# Editing a minibinder against a bacterial phosphatase domain

The binder covers a patch of short helices and loops on a bacterial phosphotyrosine protein phosphatase I domain-containing protein. This surface mixes exposed hydrophobic side chains, accessible backbone and acidic residues. All structures and binding effects here are model predictions, and experiments could show otherwise.

Target sequence: MDILLLSNEDTCRSRIAQELLHTFGRGMNISTAGVMEGNCVPDVVCNVMEQNGYGISRKKPSGVGAYAHRSWDYVVTLCKEAEEELSFLTLNAKRQAHFNFEDPFKNRFQSEGEQEQQIATLYETMYRQLYEFYRDELSEQLLPRCTCGANTYCRCE

Starting binder, 88 residues: SFVLYMLKQVILLVKAGQFKKAVTKLIALLEGQDQNSEEIRDLLAAAEERKKFIDDNPNMTEDEKIKVFSDLVTITLKMHHYVKRLNQ

This is the structural model for those sequences.
């Protein structure tokens, strides 16, 4: 199953979502991109995630243009900006899912401790919603095909 | 707006593999913007470089086509963001 996670800059929300989904199950090929070009994954994001037992990817952020030629089983938007640009781009996806997670960096005058708390709160919110999404939408499509010759979503009728 | 509609047409041309038509239209749209904007000048320079590459390479490999596809989508999206900011 090929999944594109689309955020604003590919520096925080997409990287957390990628690691969480990898933890929830196997058989997902997860790519991350932003509708804008981000600089890097901030150390504070990695540090908060490590405190929760996760090692998120620090690969250079990708712009969505690098993935626009590809076909996807799912395109998942993680913020309103990503959802808005998805309709303009007309990416080739079998299914879409839309989430609106808060940007933990929206207040530039937060202390480092306040940023850490915003990222921790974001992680907890994302964990609950993305686990529910994985359980209800993704896990069934990752099941083995039925040997009765039916489609990938087998109900032997 | 007309410009936003035309940027969508550029995306559709890129997706159809009509790269020369796409980049020609994109350049015309960029030339219609404020040339005192450094952002517009940078996008125009990038689009003109891609047009030169397309013109000079009539038999692009698949990897070259993927790169042109990616670059034209990226330039078009950046122009889309610019125009949306002007309309706020």
């Amino acid at each position: 199953m090929d999944i594109l996670l689309l955020s604003n800059e590919d520096t925080c929300r997409s990287r957390i979502a990628q690691e969480l989904l990898h933890t929830f199950g196997r058989g997902m090929n997860i790519s991350t991109a932003g509708v804008m070009e981000g600089n890097c994954v901030p150390d504070v994001v990695c540090n908060v995630m490590e405190q929760n037992g996760y090692g998120i990817s620090r690969k250079k952020p990708s712009g969505v243009g690098a993935y626009a030629h590809r076909s996807w089983d799912y395109v998942v938007t993680l913020c309103k900006e990503a959802e808005e640009e998805l309709s303009f781009l007309t990416l080739n996806a079998k299914r879409q899912a839309h989430f609106n997670f808060e940007d933990p960096f929206k207040n530039r005058f937060q202390s480092e401790g306040e940023q850490e708390q915003q990222i921790a709160t974001l992680y907890e919110t994302m964990y609950r919603q993305l686990y529910e999404f994985y359980r209800d939408e993704l896990s069934e499509q990752l099941l083995p095909r039925c040997t009765c010759g039916a489609n990938t979503y087998c109900r032997c009728e | 707006s007309f410009v936003l509609y035309m940027l969508k047409q550029v995306i559709l041309l890129v997706k159809a593999g009509q790269f020369k038509k796409a980049v020609t239209k994109l350049i015309a749209l960029l030339e219609g913007q404020d040339q005192n904007s450094e952002e517009i000048r940078d996008l125009l320079a990038a689009a003109e470089e891609r047009k030169k590459f397309i013109d000079d390479n009539p038999n692009m490999t698949e990897d070259e086509k993927i790169k042109v596809f990616s670059d034209l989508v990226t330039i078009t999206l950046k122009m889309h963001h610019y125009v949306k900011r002007l309309n706020q």

The binder meets the target with helices 1 and 4. Each trial edits the best design so far, called the template, and is compared with it.

## Trial 1: S70F

Problem: The binder's S70, in helix 4, hydrogen-bonds to the backbone of target G65 and A66. Would S70F strengthen the predicted grip?

Solution: No, it weakens it greatly, and the model cannot place the binder with confidence. A phenyl ring cannot make serine's hydrogen bonds and probably lacks room so near the target's backbone. The template stays.

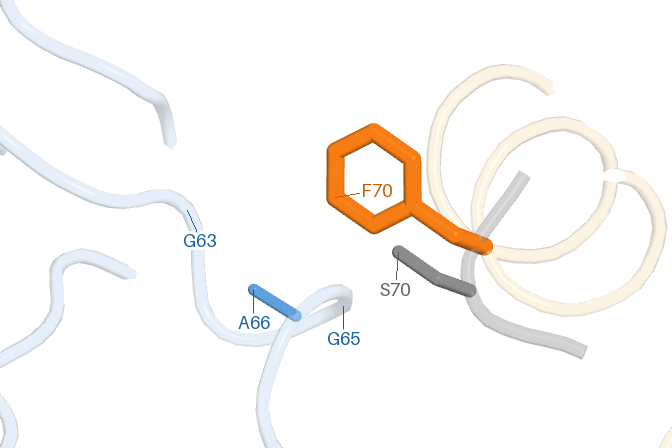
S70F near target G63, G65 and A66, with the old side chain gray, the new one orange and target residues blue. Dashes in these pictures mark polar contacts in a single prediction; the text follows the consensus of the predictions, so the two can differ.

## Trial 2: G17R/K67Q

Problem: Neither the binder's G17, in a loop, nor its K67, in helix 4, steadily touches the target. Would you keep the G17R/K67Q variant or drop it?

Solution: Keep it; predicted binding improves, and this becomes the template. The new residues make no steady contact either, so contacts do not explain the gain, and neither edit can be credited alone.

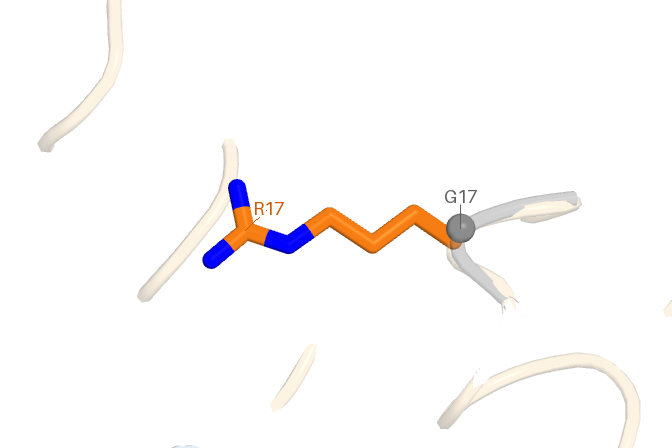
G17R, with no target residue near enough to draw.

## Trial 3: H80Y

Problem: The binder's H80, in helix 4, hydrogen-bonds to target E85 and rests against target F88. Does H80Y make the binder stick better in the model?

Solution: No, predicted binding is worse, and the edit is dropped. Tyrosine still meets F88 but loses the bond to E85, and binder T76 slips off F88. The acidic E85 probably needs a well-placed polar partner.

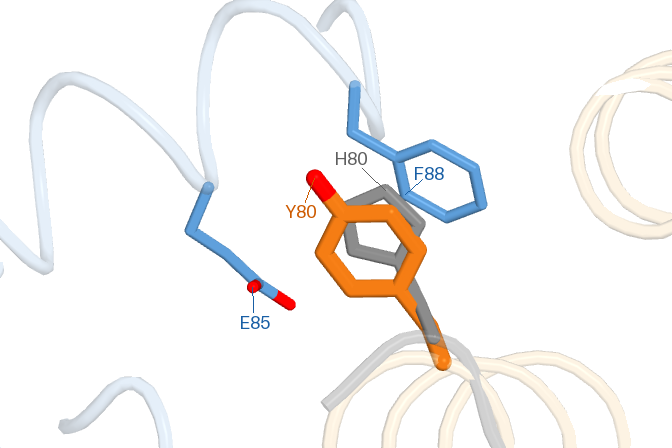
H80Y with target E85 and F88.

## Trial 4: K78L

Problem: The binder's K78, in helix 4, forms a salt bridge with target E37. Is predicted binding preserved, improved or reduced following K78L?

Solution: Reduced, so lysine stays. Leucine finds no steady partner, and binder H81 loses touch with target M36. Removing a positive charge beside an acidic loop residue is the likely cost.

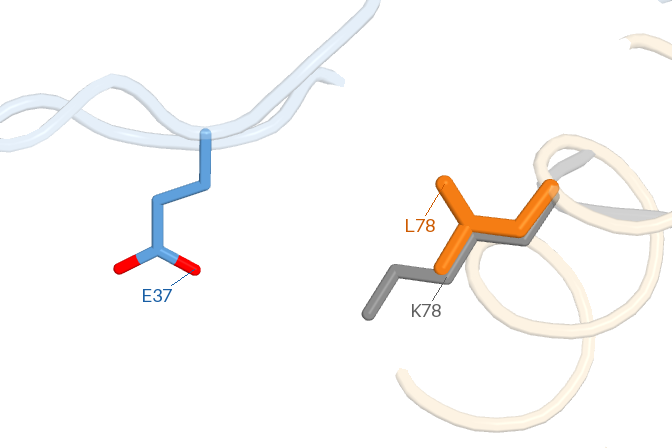
K78L with target E37.

## Trial 5: I11K

Problem: The binder's I11, in helix 1, lies against target F88 and L89. Does the model give a gain, a loss or no change from I11K?

Solution: A large loss, and the template stands. Lysine keeps those contacts and hydrogen-bonds to target T90 and the F88 backbone, but binder K8 loses its bonds to both and to the target's S87 backbone. The new lysine seems to displace its neighbour while bringing charge into a hydrophobic spot.

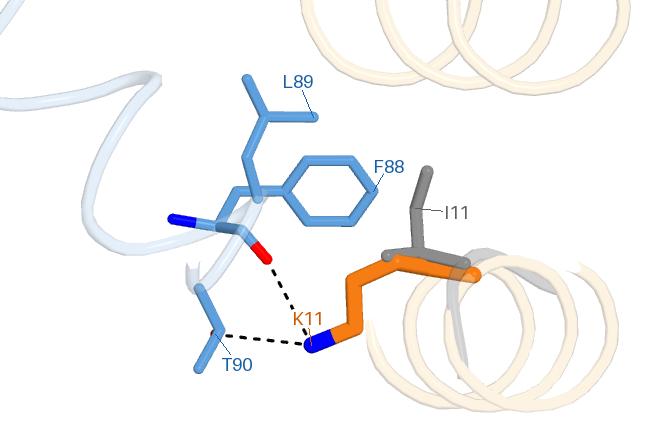
I11K with target F88, L89 and T90.

## Trial 6: V73W/H80V

Problem: In helix 4, binder V73 touches target G65 and A68, while binder H80 engages target E85 and F88. Does V73W/H80V reduce predicted affinity?

Solution: Yes, it seems to fall sharply, and both edits are discarded. Tryptophan extends to target L89 and L91, but valine cannot hydrogen-bond to E85, and binder L7 and I11 come away from F88. The ring's bulk, the missing bond or both could be responsible.

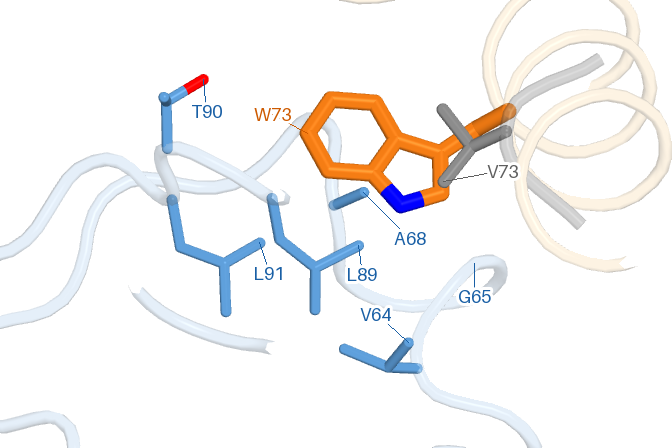
V73W with target V64, G65, A68, L89, T90 and L91.

## Trial 7: S70G/V73L

Problem: Binder S70 bonds to the backbone of target G65 and A66, and binder V73 sits against target G65 and A68. Would S70G/V73L tighten the modelled grip?

Solution: No, it loosens it greatly, so neither is kept. Glycine only grazes G65, and leucine trades valine's partners for target L89. Both edits plausibly weaken the hold around G65, and glycine may also destabilize the helix.

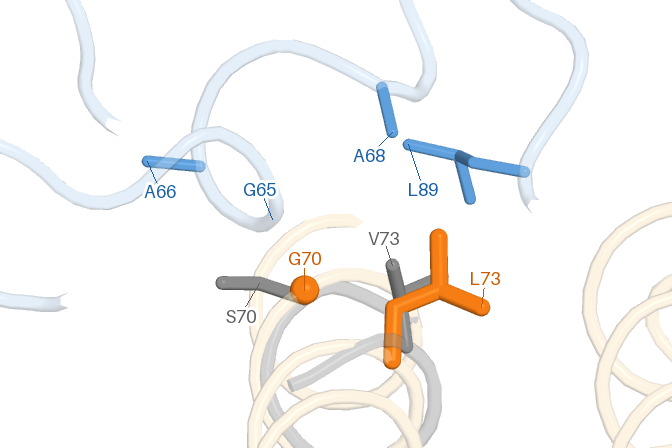
S70G/V73L with target G65, A66, A68 and L89.

## Trial 8: K15R/F69W

Problem: Binder K15, in helix 1, touches target T90 and hydrogen-bonds to its backbone. Binder F69, in helix 4, leans on target A68 and H69. Would you keep or drop K15R/F69W?

Solution: Either way; predicted binding hardly shifts, and the template is unchanged. Both new residues keep the old contacts, probably because one remains a long cation and the other an aromatic ring.

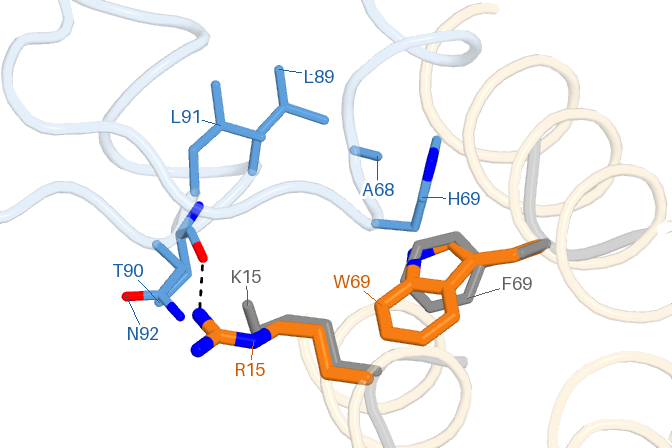
K15R/F69W with target A68, H69 and L89 through N92.

## Trial 9: L7S/I66H

Problem: Binder L7, in helix 1, covers part of target F88, and binder I66, in helix 4, touches target H69. In your view, does L7S/I66H improve modelled binding?

Solution: No, it makes it far worse, and the pair is dropped. Histidine still meets target H69, but serine scarcely reaches F88. New hydrogen bonds appear elsewhere as others break. Lost hydrophobic cover is a likely cause, though the edits' effects cannot be separated.

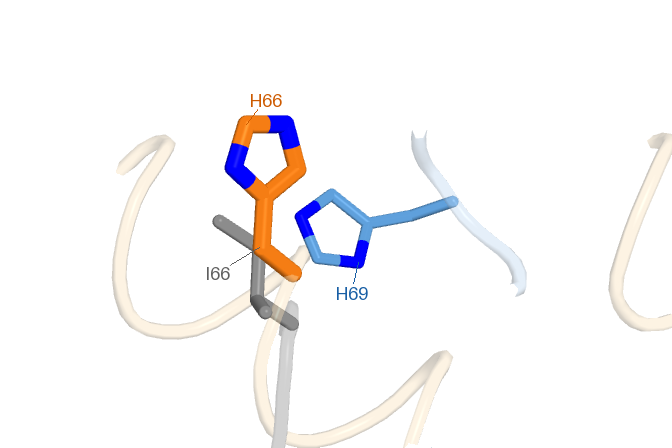
I66H with target H69.

## Trial 10: H80F

Problem: Binder H80 hydrogen-bonds to target E85 and lies beside target F88. Does H80F preserve, improve or reduce predicted binding?

Solution: It reduces it, and histidine stays. Phenylalanine touches both residues but offers E85 no hydrogen bond, and binder L77 loses contact with E85. As with tyrosine, a larger ring apparently cannot make up for the polar interaction.

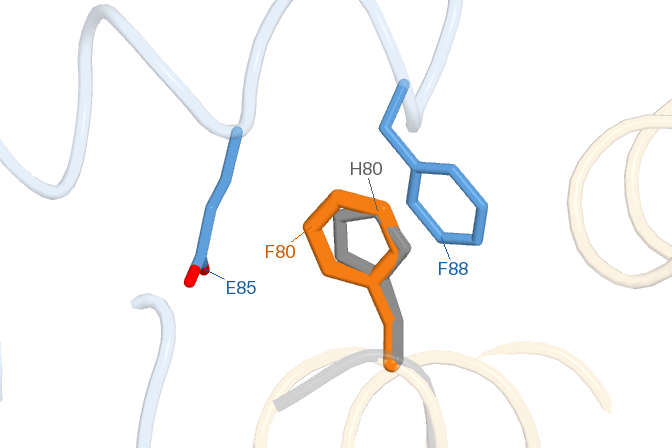
H80F with target E85 and F88.

## Trial 11: H80K

Problem: Binder H80 again starts with its bond to target E85 and its contact with target F88. Is a gain, a loss or no change predicted from H80K?

Solution: A gain, giving a new template. Lysine forms a salt bridge with E85 and still lies against F88. Its charged tip and hydrocarbon stem suit this acidic and aromatic pair, which seems to outweigh losses in helix 1, including binder L7's contact with F88.

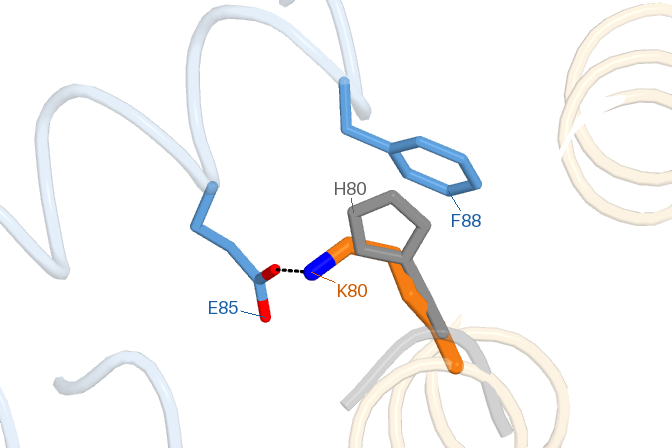
H80K with target E85 and F88.

## Trial 12: F69M

Problem: Binder F69 rests on target A68 and H69. Does F69M lower the binder's computed affinity?

Solution: Yes, it seems to decrease, so phenylalanine stays. Methionine keeps the same partners, but binder K15 loses a bond to the target's L89 backbone. Since tryptophan was tolerated alongside K15R, a rigid, flat ring may fit here better than a flexible chain.

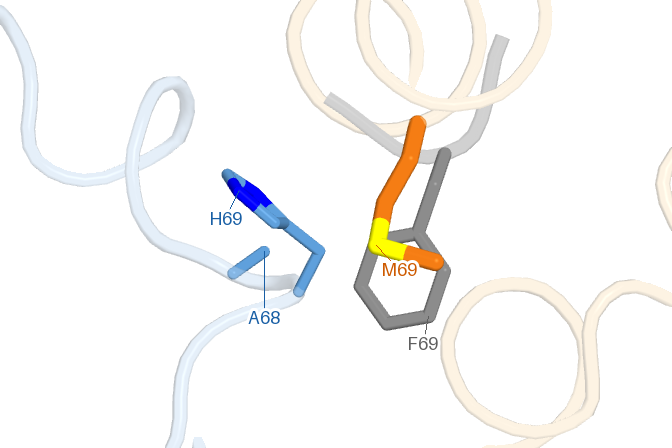
F69M with target A68 and H69.

## Trial 13: I11M/K15Q

Problem: Binder I11 touches target F88 and L89, whose backbone, along with that of target T90, hydrogen-bonds to binder K15. Would I11M/K15Q strengthen the predicted grip?

Solution: No, it weakens it, and neither is carried forward. Methionine keeps isoleucine's partners, but glutamine bonds only to T90, and binder K8 loses its own bond to T90. The shorter, neutral glutamine may serve the backbone less well, though methionine could share the blame.

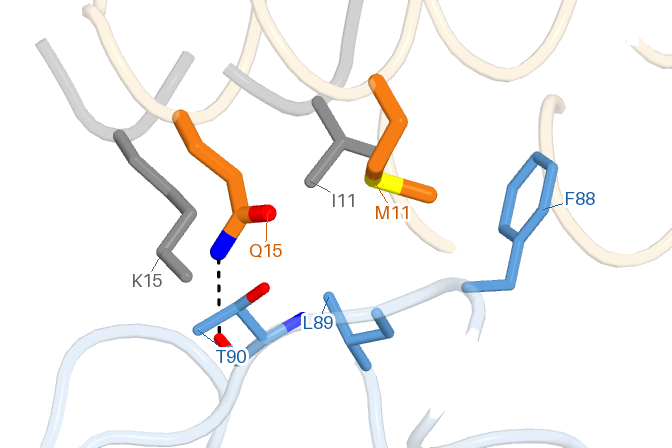
I11M/K15Q with target F88, L89 and T90.

## Trial 14: V73Y

Problem: Binder V73 contacts target G65 and A68. Would you keep the V73Y variant or drop it?

Solution: Keep it; predicted binding improves, and it becomes the template. Tyrosine retains both contacts, reaches target L89 and hydrogen-bonds to its backbone. Helix 1 contacts also rearrange, with binder L7 returning to target F88. The ring probably fills spare room while its hydroxyl anchors it, a bond that neither tryptophan nor leucine made in their paired trials.

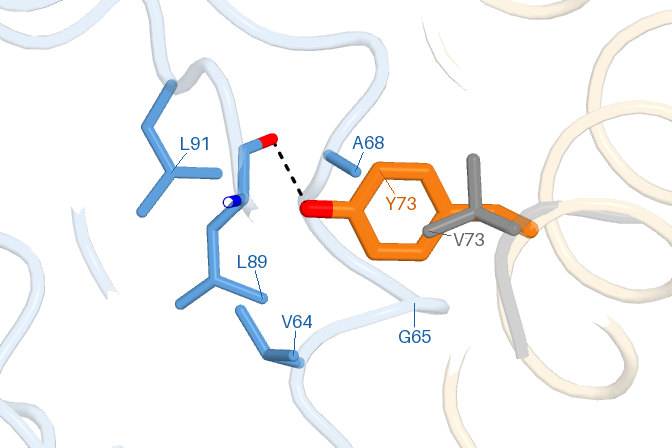
V73Y with target V64, G65, A68, L89 and L91.

## Trial 15: K78P

Problem: In this template, binder K78 only brushes target E37. Does K78P help the binder stick in the model?

Solution: No, predicted binding is far worse, and lysine stays. Proline makes no steady contact, and binder L77 loses target L89. So faint a contact with E37 hardly explains the drop; proline probably also distorts helix 4.

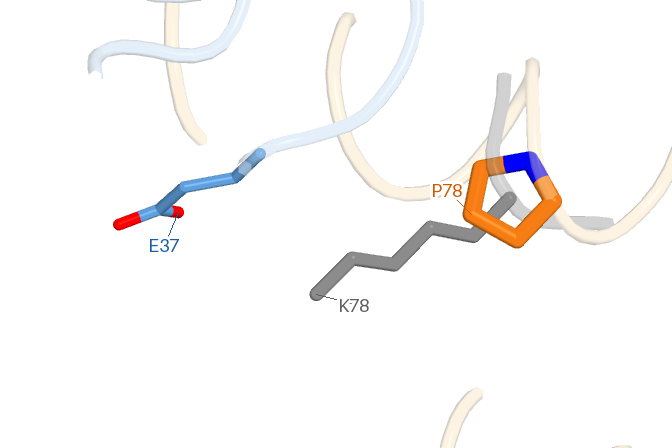
K78P with target E37.

## Trial 16: K8E/L77N

Problem: Binder K8, in helix 1, touches target F88 and bonds to the target's S87 backbone. Binder L77, in helix 4, sits against target F88 and L89. Is predicted binding preserved, improved or reduced by K8E/L77N?

Solution: Greatly reduced, with no reliable placement of the binder, so both are dropped. Glutamate cannot donate lysine's hydrogen bond, and asparagine puts a polar group against hydrophobic side chains. Either could be enough.

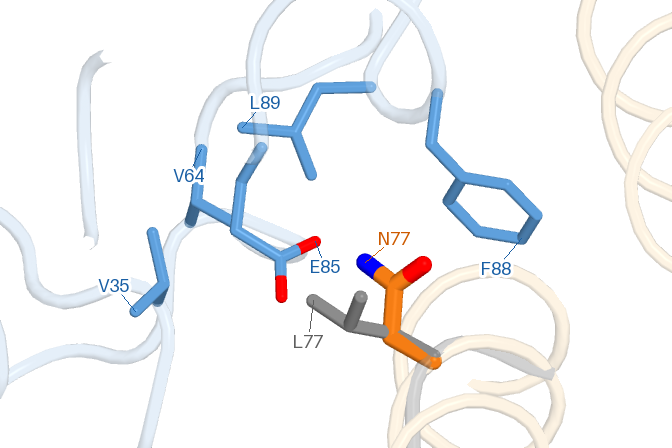
L77N with target V35, V64, E85, F88 and L89, the variant overlaid on the template's pose.

## The best design

The template from trial 14, carrying G17R/K67Q/V73Y/H80K, is the best overall. It is predicted to bind far better than the start, with a confidently modelled interface.

Final binder: SFVLYMLKQVILLVKARQFKKAVTKLIALLEGQDQNSEEIRDLLAAAEERKKFIDDNPNMTEDEKIQVFSDLYTITLKMKHYVKRLNQ

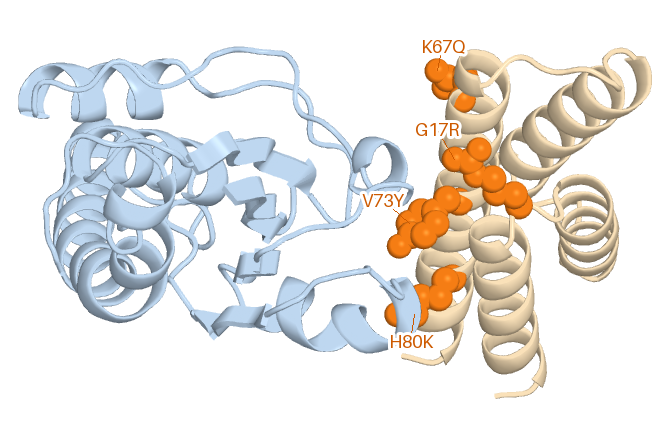
The final complex, with the target pale blue, the binder pale orange and side chains that differ from the start as orange spheres.

## What this target wants

The predictions favor hydrophobic cover for target F88 and L89, supplied by binder L7, I11 and L77. They favor tyrosine at binder position 73, spanning target G65, A68 and L89 with a backbone hydrogen bond. Binder position 70 suits a small polar residue such as serine, and position 69 an aromatic ring, joining binder I66 against target H69.

Positive charge is favored around this core: binder K80 pairs with target E85, helped by a hydrogen bond from binder H81, while binder K8 and K15 reach the target's backbone and binder K78 lies near target E37.

On the binder, the predictions argue against bulk at 70, charge at 11, side chains at 80 that leave target E85 unbonded, and leucine or proline at 78. Polar residues at 7 or 77, acid at 8 and glycine at 70 also look unfavorable, though each was tried only alongside another edit.